# Design review: a minibinder for a Prosthecochloris cyclase/dehydrase

The target was a cyclase/dehydrase from Prosthecochloris.

Target sequence: MSKQHLLYTQQIAAGIDTVWEFFSNPMNLERITPPDLHFTVTGGFDDSGSLYEGMEISYTLFPMWNVPVGWVTSITRVDKPLMFEDEQKEGPYEYWRHKHLFREVSGGVEMTDIIDYRLPYGALGELLDFLVINQRLDQVFRYRKKKINEIFELKQTA

Starting binder sequence: DKLERLRRAARRGASKLAAENPPLLIRMAEGFLDKVEENEDDDDDDDEATQVLKTVFKEYLKKVRQ

In silico complex, binder last:
């Protein structure tokens, strides 16, 4: 069964502490996720808290075909302000691991998303990933990149 | 023969999903088939991966609708 590896990089014109505060707050993920997924944090985090290792965060979304999906992710590493890592504890994947990396660069922060995942159910999952899921994930991260630029460009021009 | 082996492997995955969450498999099958029929006027253009999933999902939907 084939493991998938995704890597997305973008530069953000903001200070690293500002970038960290945005991305380490799961409530902000709703703002950068395509609206048709109806991504909602349903538990495990509130706006007054900080991200910590062992924290579990619950979500719901409708990734495609009107199929509701519940997810529980576990924060497995936090190295503020440089990285945090989350893994699927409960959800639709056989496994899912997402590293969030932040590096100061000239003019701002380089953010890198590294995702490793595999769908369950053997060849069925592999075919669905090849035909549908991998492309849908790419669409989600392209939208995310666009929204991040809009959010941080507005802050820059103010 | 290679296509047949892939089809059999996909059926095994579908059988496992059907045992664990039948409503999900039905929704996936319907969603996938609606999408490929919307985008295709001719089945001859389907690649091997699409042909396998169409077969497996159509077989499952036919079984559950009887």
């Amino acid at each position: 069964m084939s493991k998938q590896h995704l890597l997305y990089t973008q530069q953000i014109a903001a200070g690293i502490d500002t970038v960290w505060e945005f991305f380490s707050n799961p409530m902000n993920l709703e703002r950068i996720t395509p609206p048709d997924l109806h991504f909602t944090v349903t538990g495990g985090f509130d706006d007054s808290g900080s991200l910590y290792e062992g924290m579990e965060i619950s979500y719901t979304l409708f990734p495609m075909w009107n199929v509701p999906v519940g997810w529980v992710t576990s924060i497995t590493r936090v190295d503020k302000p440089l990285m945090f890592e989350d893994e699927q504890k409960e959800g639709p994947y056989e496994y899912w691991r997402h590293k969030h990396l932040f590096r100061e660069v000239s003019g701002g922060v380089e953010m890198t998303d590294i995702i490793d995942y595999r769908l369950p159910y053997g060849a069925l999952g592999e075919l669905l990933d090849f035909l549908v899921i991998n492309q849908r994930l790419d669409q989600v991260f392209r939208y995310r990149k666009k929204k991040i630029n809009e959010i941080f460009e507005l802050k820059q021009t103010a | 023969d290679k296509l047949e082996r892939l089809r059999r492997a996909a059926r095994r995955g579908a059988s496992k999903l059907a045992a664990e969450n039948p409503p999900l498999l039905i929704r996936m099958a319907e969603g996938f088939l609606d999408k490929v029929e919307e985008n295709e006027d001719d089945d001859d253009d389907d690649d091997e991966a699409t042909q396998v999933l169409k077969t497996v999902f159509k077989e499952y939907l036919k079984k559950v609708r009887q």

All structures and binding outcomes here were computed predictions, and none was measured.

## Round 1: G13A

Binder G13, in helix 1, made only glancing contact with target Y121 and L124. Compared with the starting design, G13A was predicted to bind far worse. The variant had no reliable placement on the target, and the starting design remained the incumbent.

Alanine adds only a methyl group and normally favors a helix, so the likely problem was space. Glycine probably let helix 1 approach the target more closely than any side chain would allow.

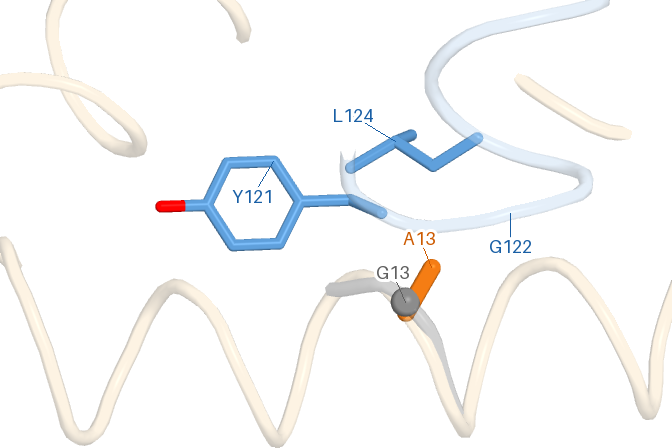
G13A is shown near target Y121, G122 and L124, with the variant laid onto the earlier pose, the old residue in gray, the new one in orange and the target's residues in blue. Here and below, any dashes link polar atoms that lie close in one sampled model; the discussion ignores those that don't recur across predictions.

## Round 2: A10M/G31L

Binder A10, in helix 1, brushed target A123, L124 and L127, while G31, in helix 2, grazed target W65. Swapped into the incumbent, A10M/G31L severely impaired predicted binding and was dropped.

No dependable complex emerged. Both substitutions put large side chains where small residues already reached the target, so crowding was plausible, although the round could not show at which position.

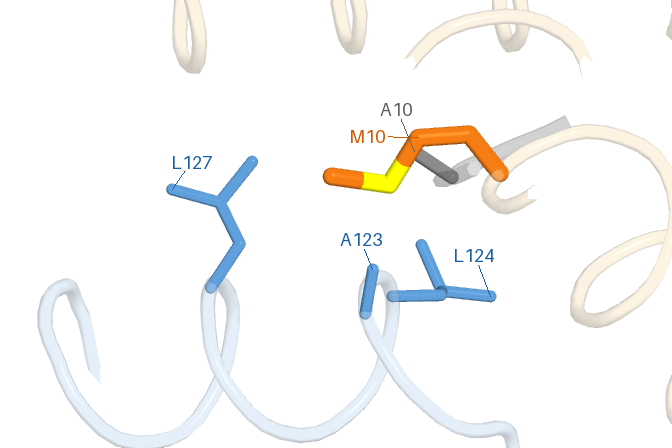
A10M is shown with target A123, L124 and L127.

## Round 3: M28I

Binder M28, in helix 2, rested against L128 of the target's helix. With the substitution M28I, the predicted outcome for binding was an improvement, and the variant became the incumbent.

I28 kept the contact with L128, so a new partner did not explain the gain. Isoleucine is similarly hydrophobic but shorter, branched and less flexible, and it may have fitted the same space with less loss of freedom.

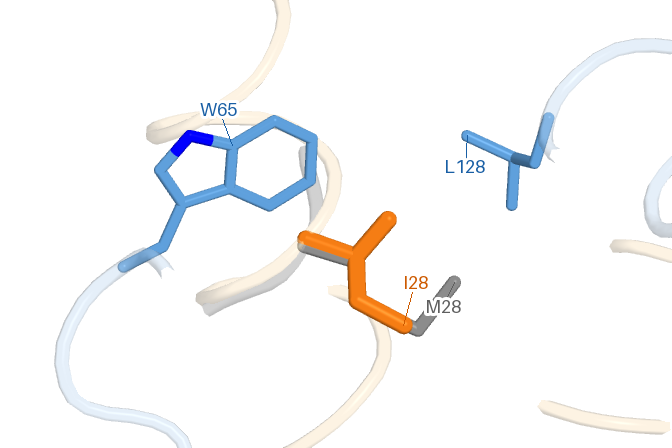
M28I is shown with target W65 and L128.

## Round 4: F57Y

Binder F57, in helix 3, lay against target L124 and L128. Owing to F57Y, the modelled complex weakened sharply, and the incumbent stood.

The variant's position on the target was too uncertain to assign contacts. Tyrosine differs only by a hydroxyl, which needs both room and a hydrogen-bond partner. Leucine side chains offer no such partner, so burying that group was probably costly.

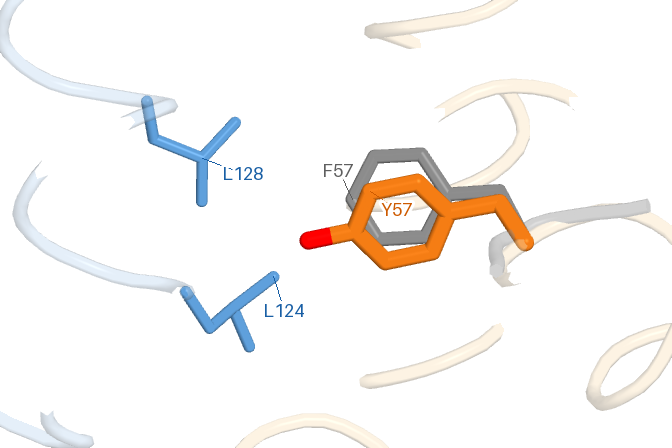
F57Y is shown beside target L124 and L128, with the variant laid onto the earlier pose.

## Round 5: A14L/A49K

Binder A14, in helix 1, just reached target L124, and A49, in helix 3, sat against target F130 and L131. A14L/A49K was predicted to enhance affinity, and both substitutions were carried forward.

L14 still only grazed L124, whereas K49 kept F130 and L131 and extended to L127. Lysine's hydrocarbon stem can lie along a hydrophobic surface while its charged tip stays in water, which may have suited this edge of the site. The visible change was at position 49, but neither substitution was tested alone.

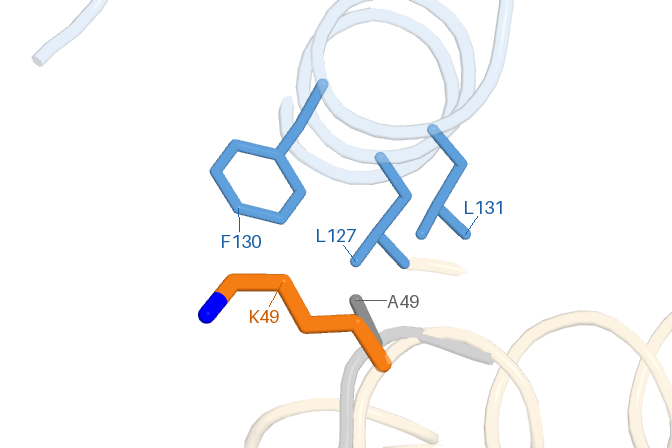
A49K is shown with target L127, F130 and L131.

## Round 6: A9R/K49I

Binder A9, in helix 1, had marginal contact with target A123, and K49 stretched across target L127, F130 and L131. Against the incumbent, A9R/K49I was predicted to be a much poorer binder and was set aside.

No trustworthy binding mode was found. Isoleucine branches next to the backbone and may have been unable to follow lysine's path, despite the hydrophobic surroundings. Equally, a long, charged arginine may have crowded the approach to A123.

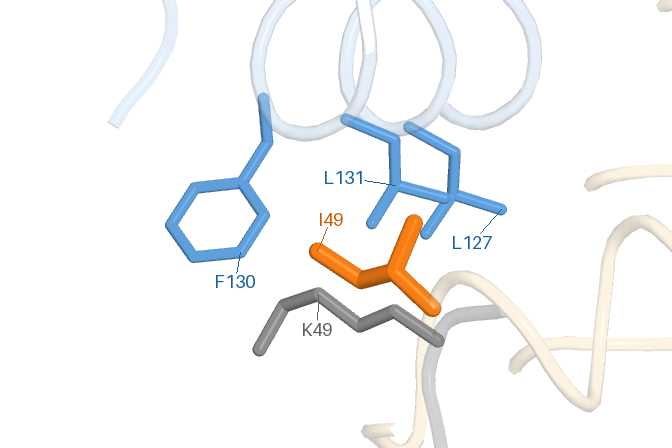
K49I is shown with target L127, F130 and L131, the variant laid onto the earlier pose.

## Round 7: K35D/D46R

Binder K35, in helix 2, lightly touched target W65, L131, V132 and Q135, while D46, in helix 3, had no persistent contact with the target. Introduced into the incumbent, K35D/D46R boosted predicted binding, and this variant took its place.

D35 lay against target W65 and hydrogen-bonded to it. R46 lay along target F130 and L131 and hydrogen-bonded to their backbone. Elsewhere, binder I28 gained contact with W65.

The chemistry suggested a role for each substitution. Aspartate can accept a hydrogen bond from a tryptophan ring NH, and arginine can donate to carbonyls left exposed near the end of a helix. Their separate contributions remained unknown.

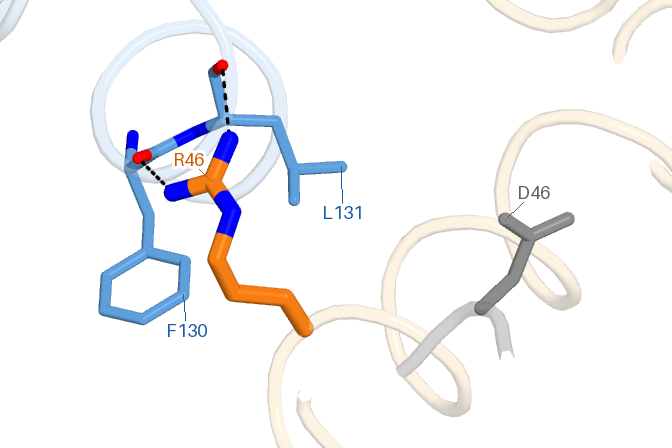
D46R is shown with target F130 and L131, the old binder laid onto the new pose.

## Round 8: N21H

Binder N21, in the loop after helix 1, made no lasting contact with the target. After N21H, the predicted outcome for binding was essentially no change, and the incumbent was retained.

H21 came just within reach of target Y121. That peripheral contact was probably too slight to matter.

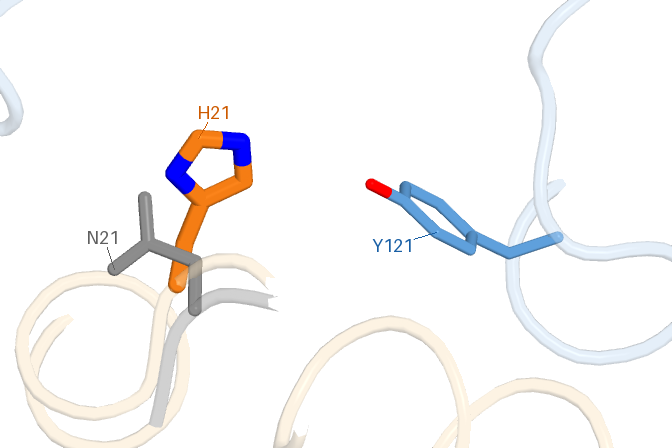
N21H is shown near target Y121.

## Round 9: G13A/I28F

Binder G13 skimmed target Y121 and L124, and I28 contacted target W65 and L128. With G13A/I28F, the predicted complex weakened greatly, and the pair was rejected.

The variant could not be placed with confidence. G13A alone had done the same in round 1, so it may have accounted for the whole loss. Phenylalanine at position 28 evidently did not rescue it, but little else could be learned about that substitution.

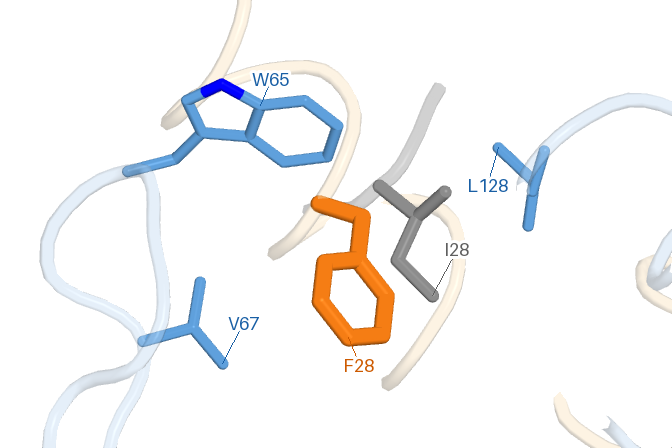
I28F is shown with target W65, V67 and L128.

## Round 10: L6N/A10P

In binder helix 1, L6 leaned on target L127, and A10 lightly contacted target A123, L124 and L127. L6N/A10P was predicted to reduce affinity strongly and was not kept.

The prediction gave no credible arrangement of the two chains. Asparagine replaced a hydrophobic partner for L127 with a polar amide, while proline lacks the backbone NH needed within a helix. Either lost packing or a distorted helix 1 could have explained the result.

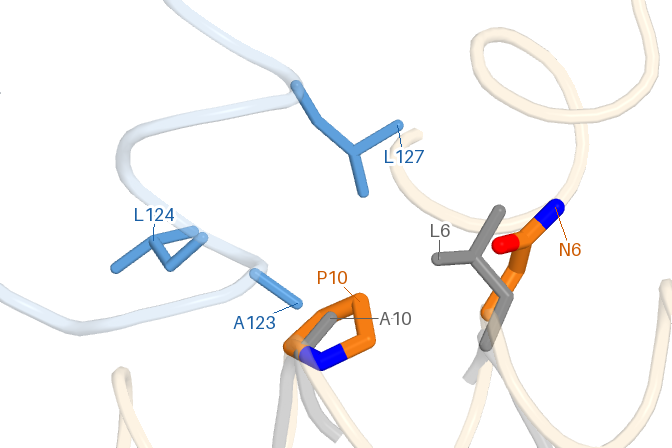
L6N and A10P are shown with target A123, L124 and L127, the variant laid onto the earlier pose.

## Round 11: G13I/F32D

Binder G13 sat at the fringe of target Y121 and L124, while F32, in helix 2, nestled against target W65, L131 and V132. Relative to the incumbent, G13I/F32D was far worse in predicted binding and was discarded.

No reliable interface remained to inspect. Isoleucine was larger than the alanine already disfavored at position 13, and aspartate put a charge where an aromatic ring had linked the target's loop and helix. Both were plausible liabilities, but the cost of losing F32 was not isolated.

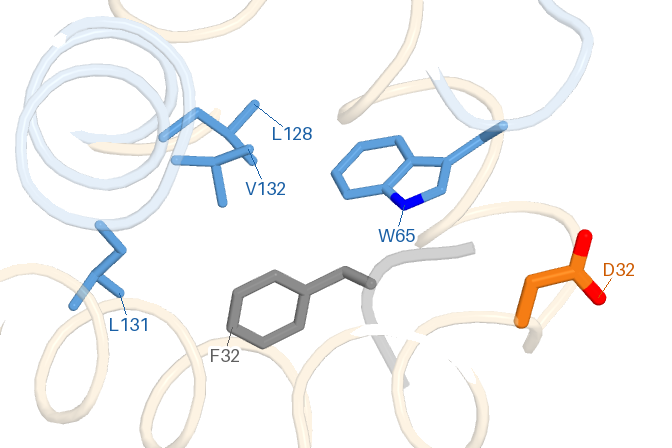
F32D is shown with target W65, L128, L131 and V132, the variant laid onto the earlier pose.

## Round 12: E20L

Binder E20, in helix 1, lay against target Y121 and hydrogen-bonded to it. Swapped into the incumbent, E20L badly impaired predicted binding, so glutamate stayed.

The variant did not settle convincingly on the target. Leucine could in principle cover a tyrosine ring, but it cannot accept a hydrogen bond from the hydroxyl. This single substitution suggested that the polar interaction was an important anchor.

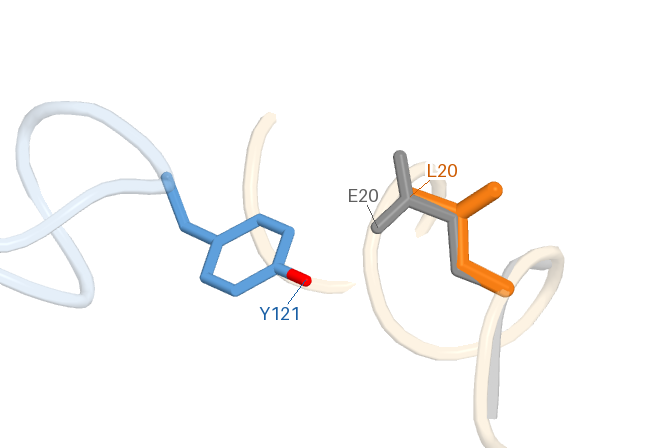
E20L is shown beside target Y121, with the variant laid onto the earlier pose.

## Round 13: G13M

Binder G13 still made its faint contact with target Y121 and L124. For G13M, the predicted outcome was a steep decline in binding, and the incumbent was unchanged.

The bound arrangement was again uncertain. Methionine is flexible and unbranched, yet it fared like alanine. Together with the isoleucine variant, this pointed to a lack of room for any side chain at position 13.

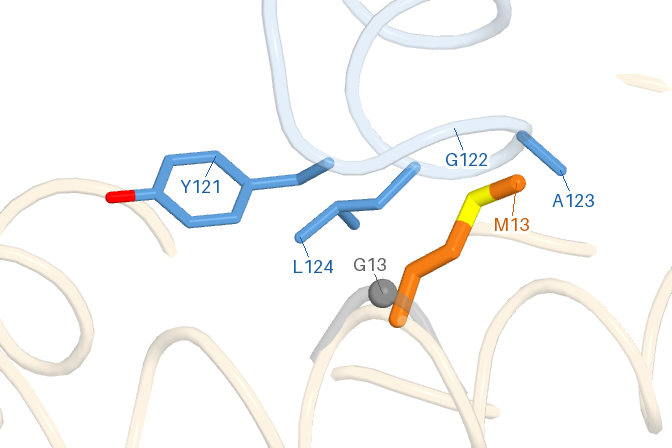
G13M is shown with target Y121, G122, A123 and L124, the variant laid onto the earlier pose.

## Round 14: R27H/G31V

In the incumbent's helix 2, R27 rested on target V67 and hydrogen-bonded to the backbone of target N66. Binder G31 used its own backbone to hydrogen-bond to target W65. Owing to R27H/G31V, the modelled complex became much weaker, and neither substitution was kept.

Here the new contacts could be read. H27 hydrogen-bonded to the backbone of W65 and gave up N66 and V67. V31 pressed against W65 but lost the backbone hydrogen bond, and the bond from binder D35 to W65 also disappeared.

Valine may have displaced the tryptophan from its polar partners, consistent with the loss seen when leucine occupied this position in round 2. Histidine's shorter reach may also have contributed.

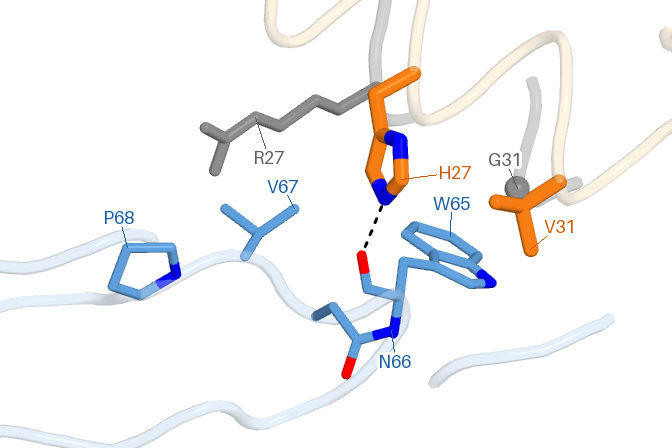
R27H and G31V are shown with target W65, N66, V67 and P68.

## Round 15: T50S

Binder T50, in helix 3, only brushed target L131. T50S was predicted to be about neutral for affinity and was not adopted.

S50 sat more fully against L131 despite having lost a methyl group. The position appeared to accept either small hydroxyl-bearing residue, and the closer contact brought no evident benefit.

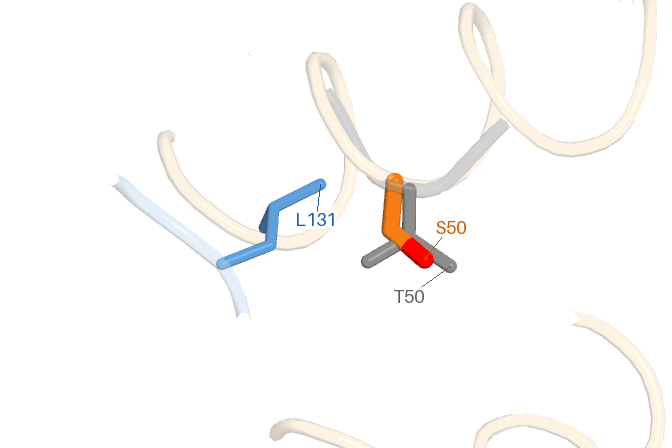
T50S is shown with target L131.

## Round 16: V52W

In the incumbent, binder V52 of helix 3 had slight contact with target L127. V52W was roughly equivalent in predicted binding, so the incumbent stood.

W52 made fuller contact with L127, while binder A10 gained packing with target A123 and binder F32 with target L128. However, binder L6, E20 and L53 lost their packing against target L127, Y121 and L131, respectively. The large ring seemed to shift the interface, with gains and losses cancelling.

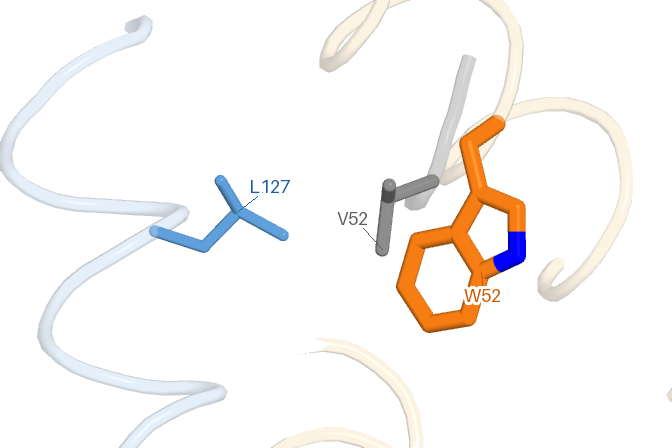
V52W is shown with target L127.

## The final design

The best design was the incumbent from round 7, carrying A14L/M28I/K35D/D46R/A49K. It was predicted to bind far better than the starting design, and its interface was modelled with confidence.

Final binder sequence: DKLERLRRAARRGLSKLAAENPPLLIRIAEGFLDDVEENEDDDDDRDEKTQVLKTVFKEYLKKVRQ

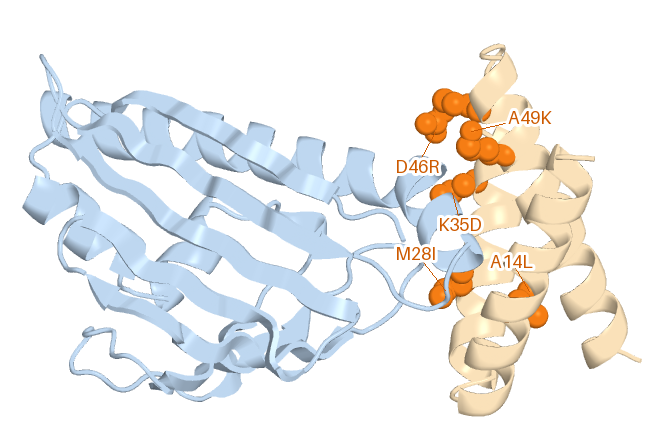
The final complex is shown with the target in pale blue, the binder in pale orange and the side chains that differ from the start as orange spheres.

## What the predictions favored for this target

The predictions favored hydrophobic cover for the target helix bearing L124, L127, L128, F130, L131 and V132. Binder L6, I28, F32, L53 and F57 supplied it. Isoleucine was preferred to methionine at 28, and phenylalanine strongly preferred to tyrosine at 57. Long, basic R46 and K49 covered the edge at F130 and L131, with R46 also bonding to the backbone, although each arrived in a paired substitution.

The target's loops appeared to need polar partners as well as packing. Binder E20 hydrogen-bonded to target Y121, with binder K16 and L17 packed against that tyrosine. Binder D35 and the backbone of G31 held target W65, while binder R27 bonded to the N66 backbone and joined L24 against target V67.

The clearest things to avoid were a side chain at binder position 13, a hydroxyl on F57 and a hydrophobic replacement for E20. Paired substitutions also argued, less directly, for keeping A9, A10 and G31 small, L6 and F32 nonpolar, and helix 1 free of proline. Binder positions 21, 50 and 52 tolerated the substitutions tried, but extra contact there brought no predicted gain.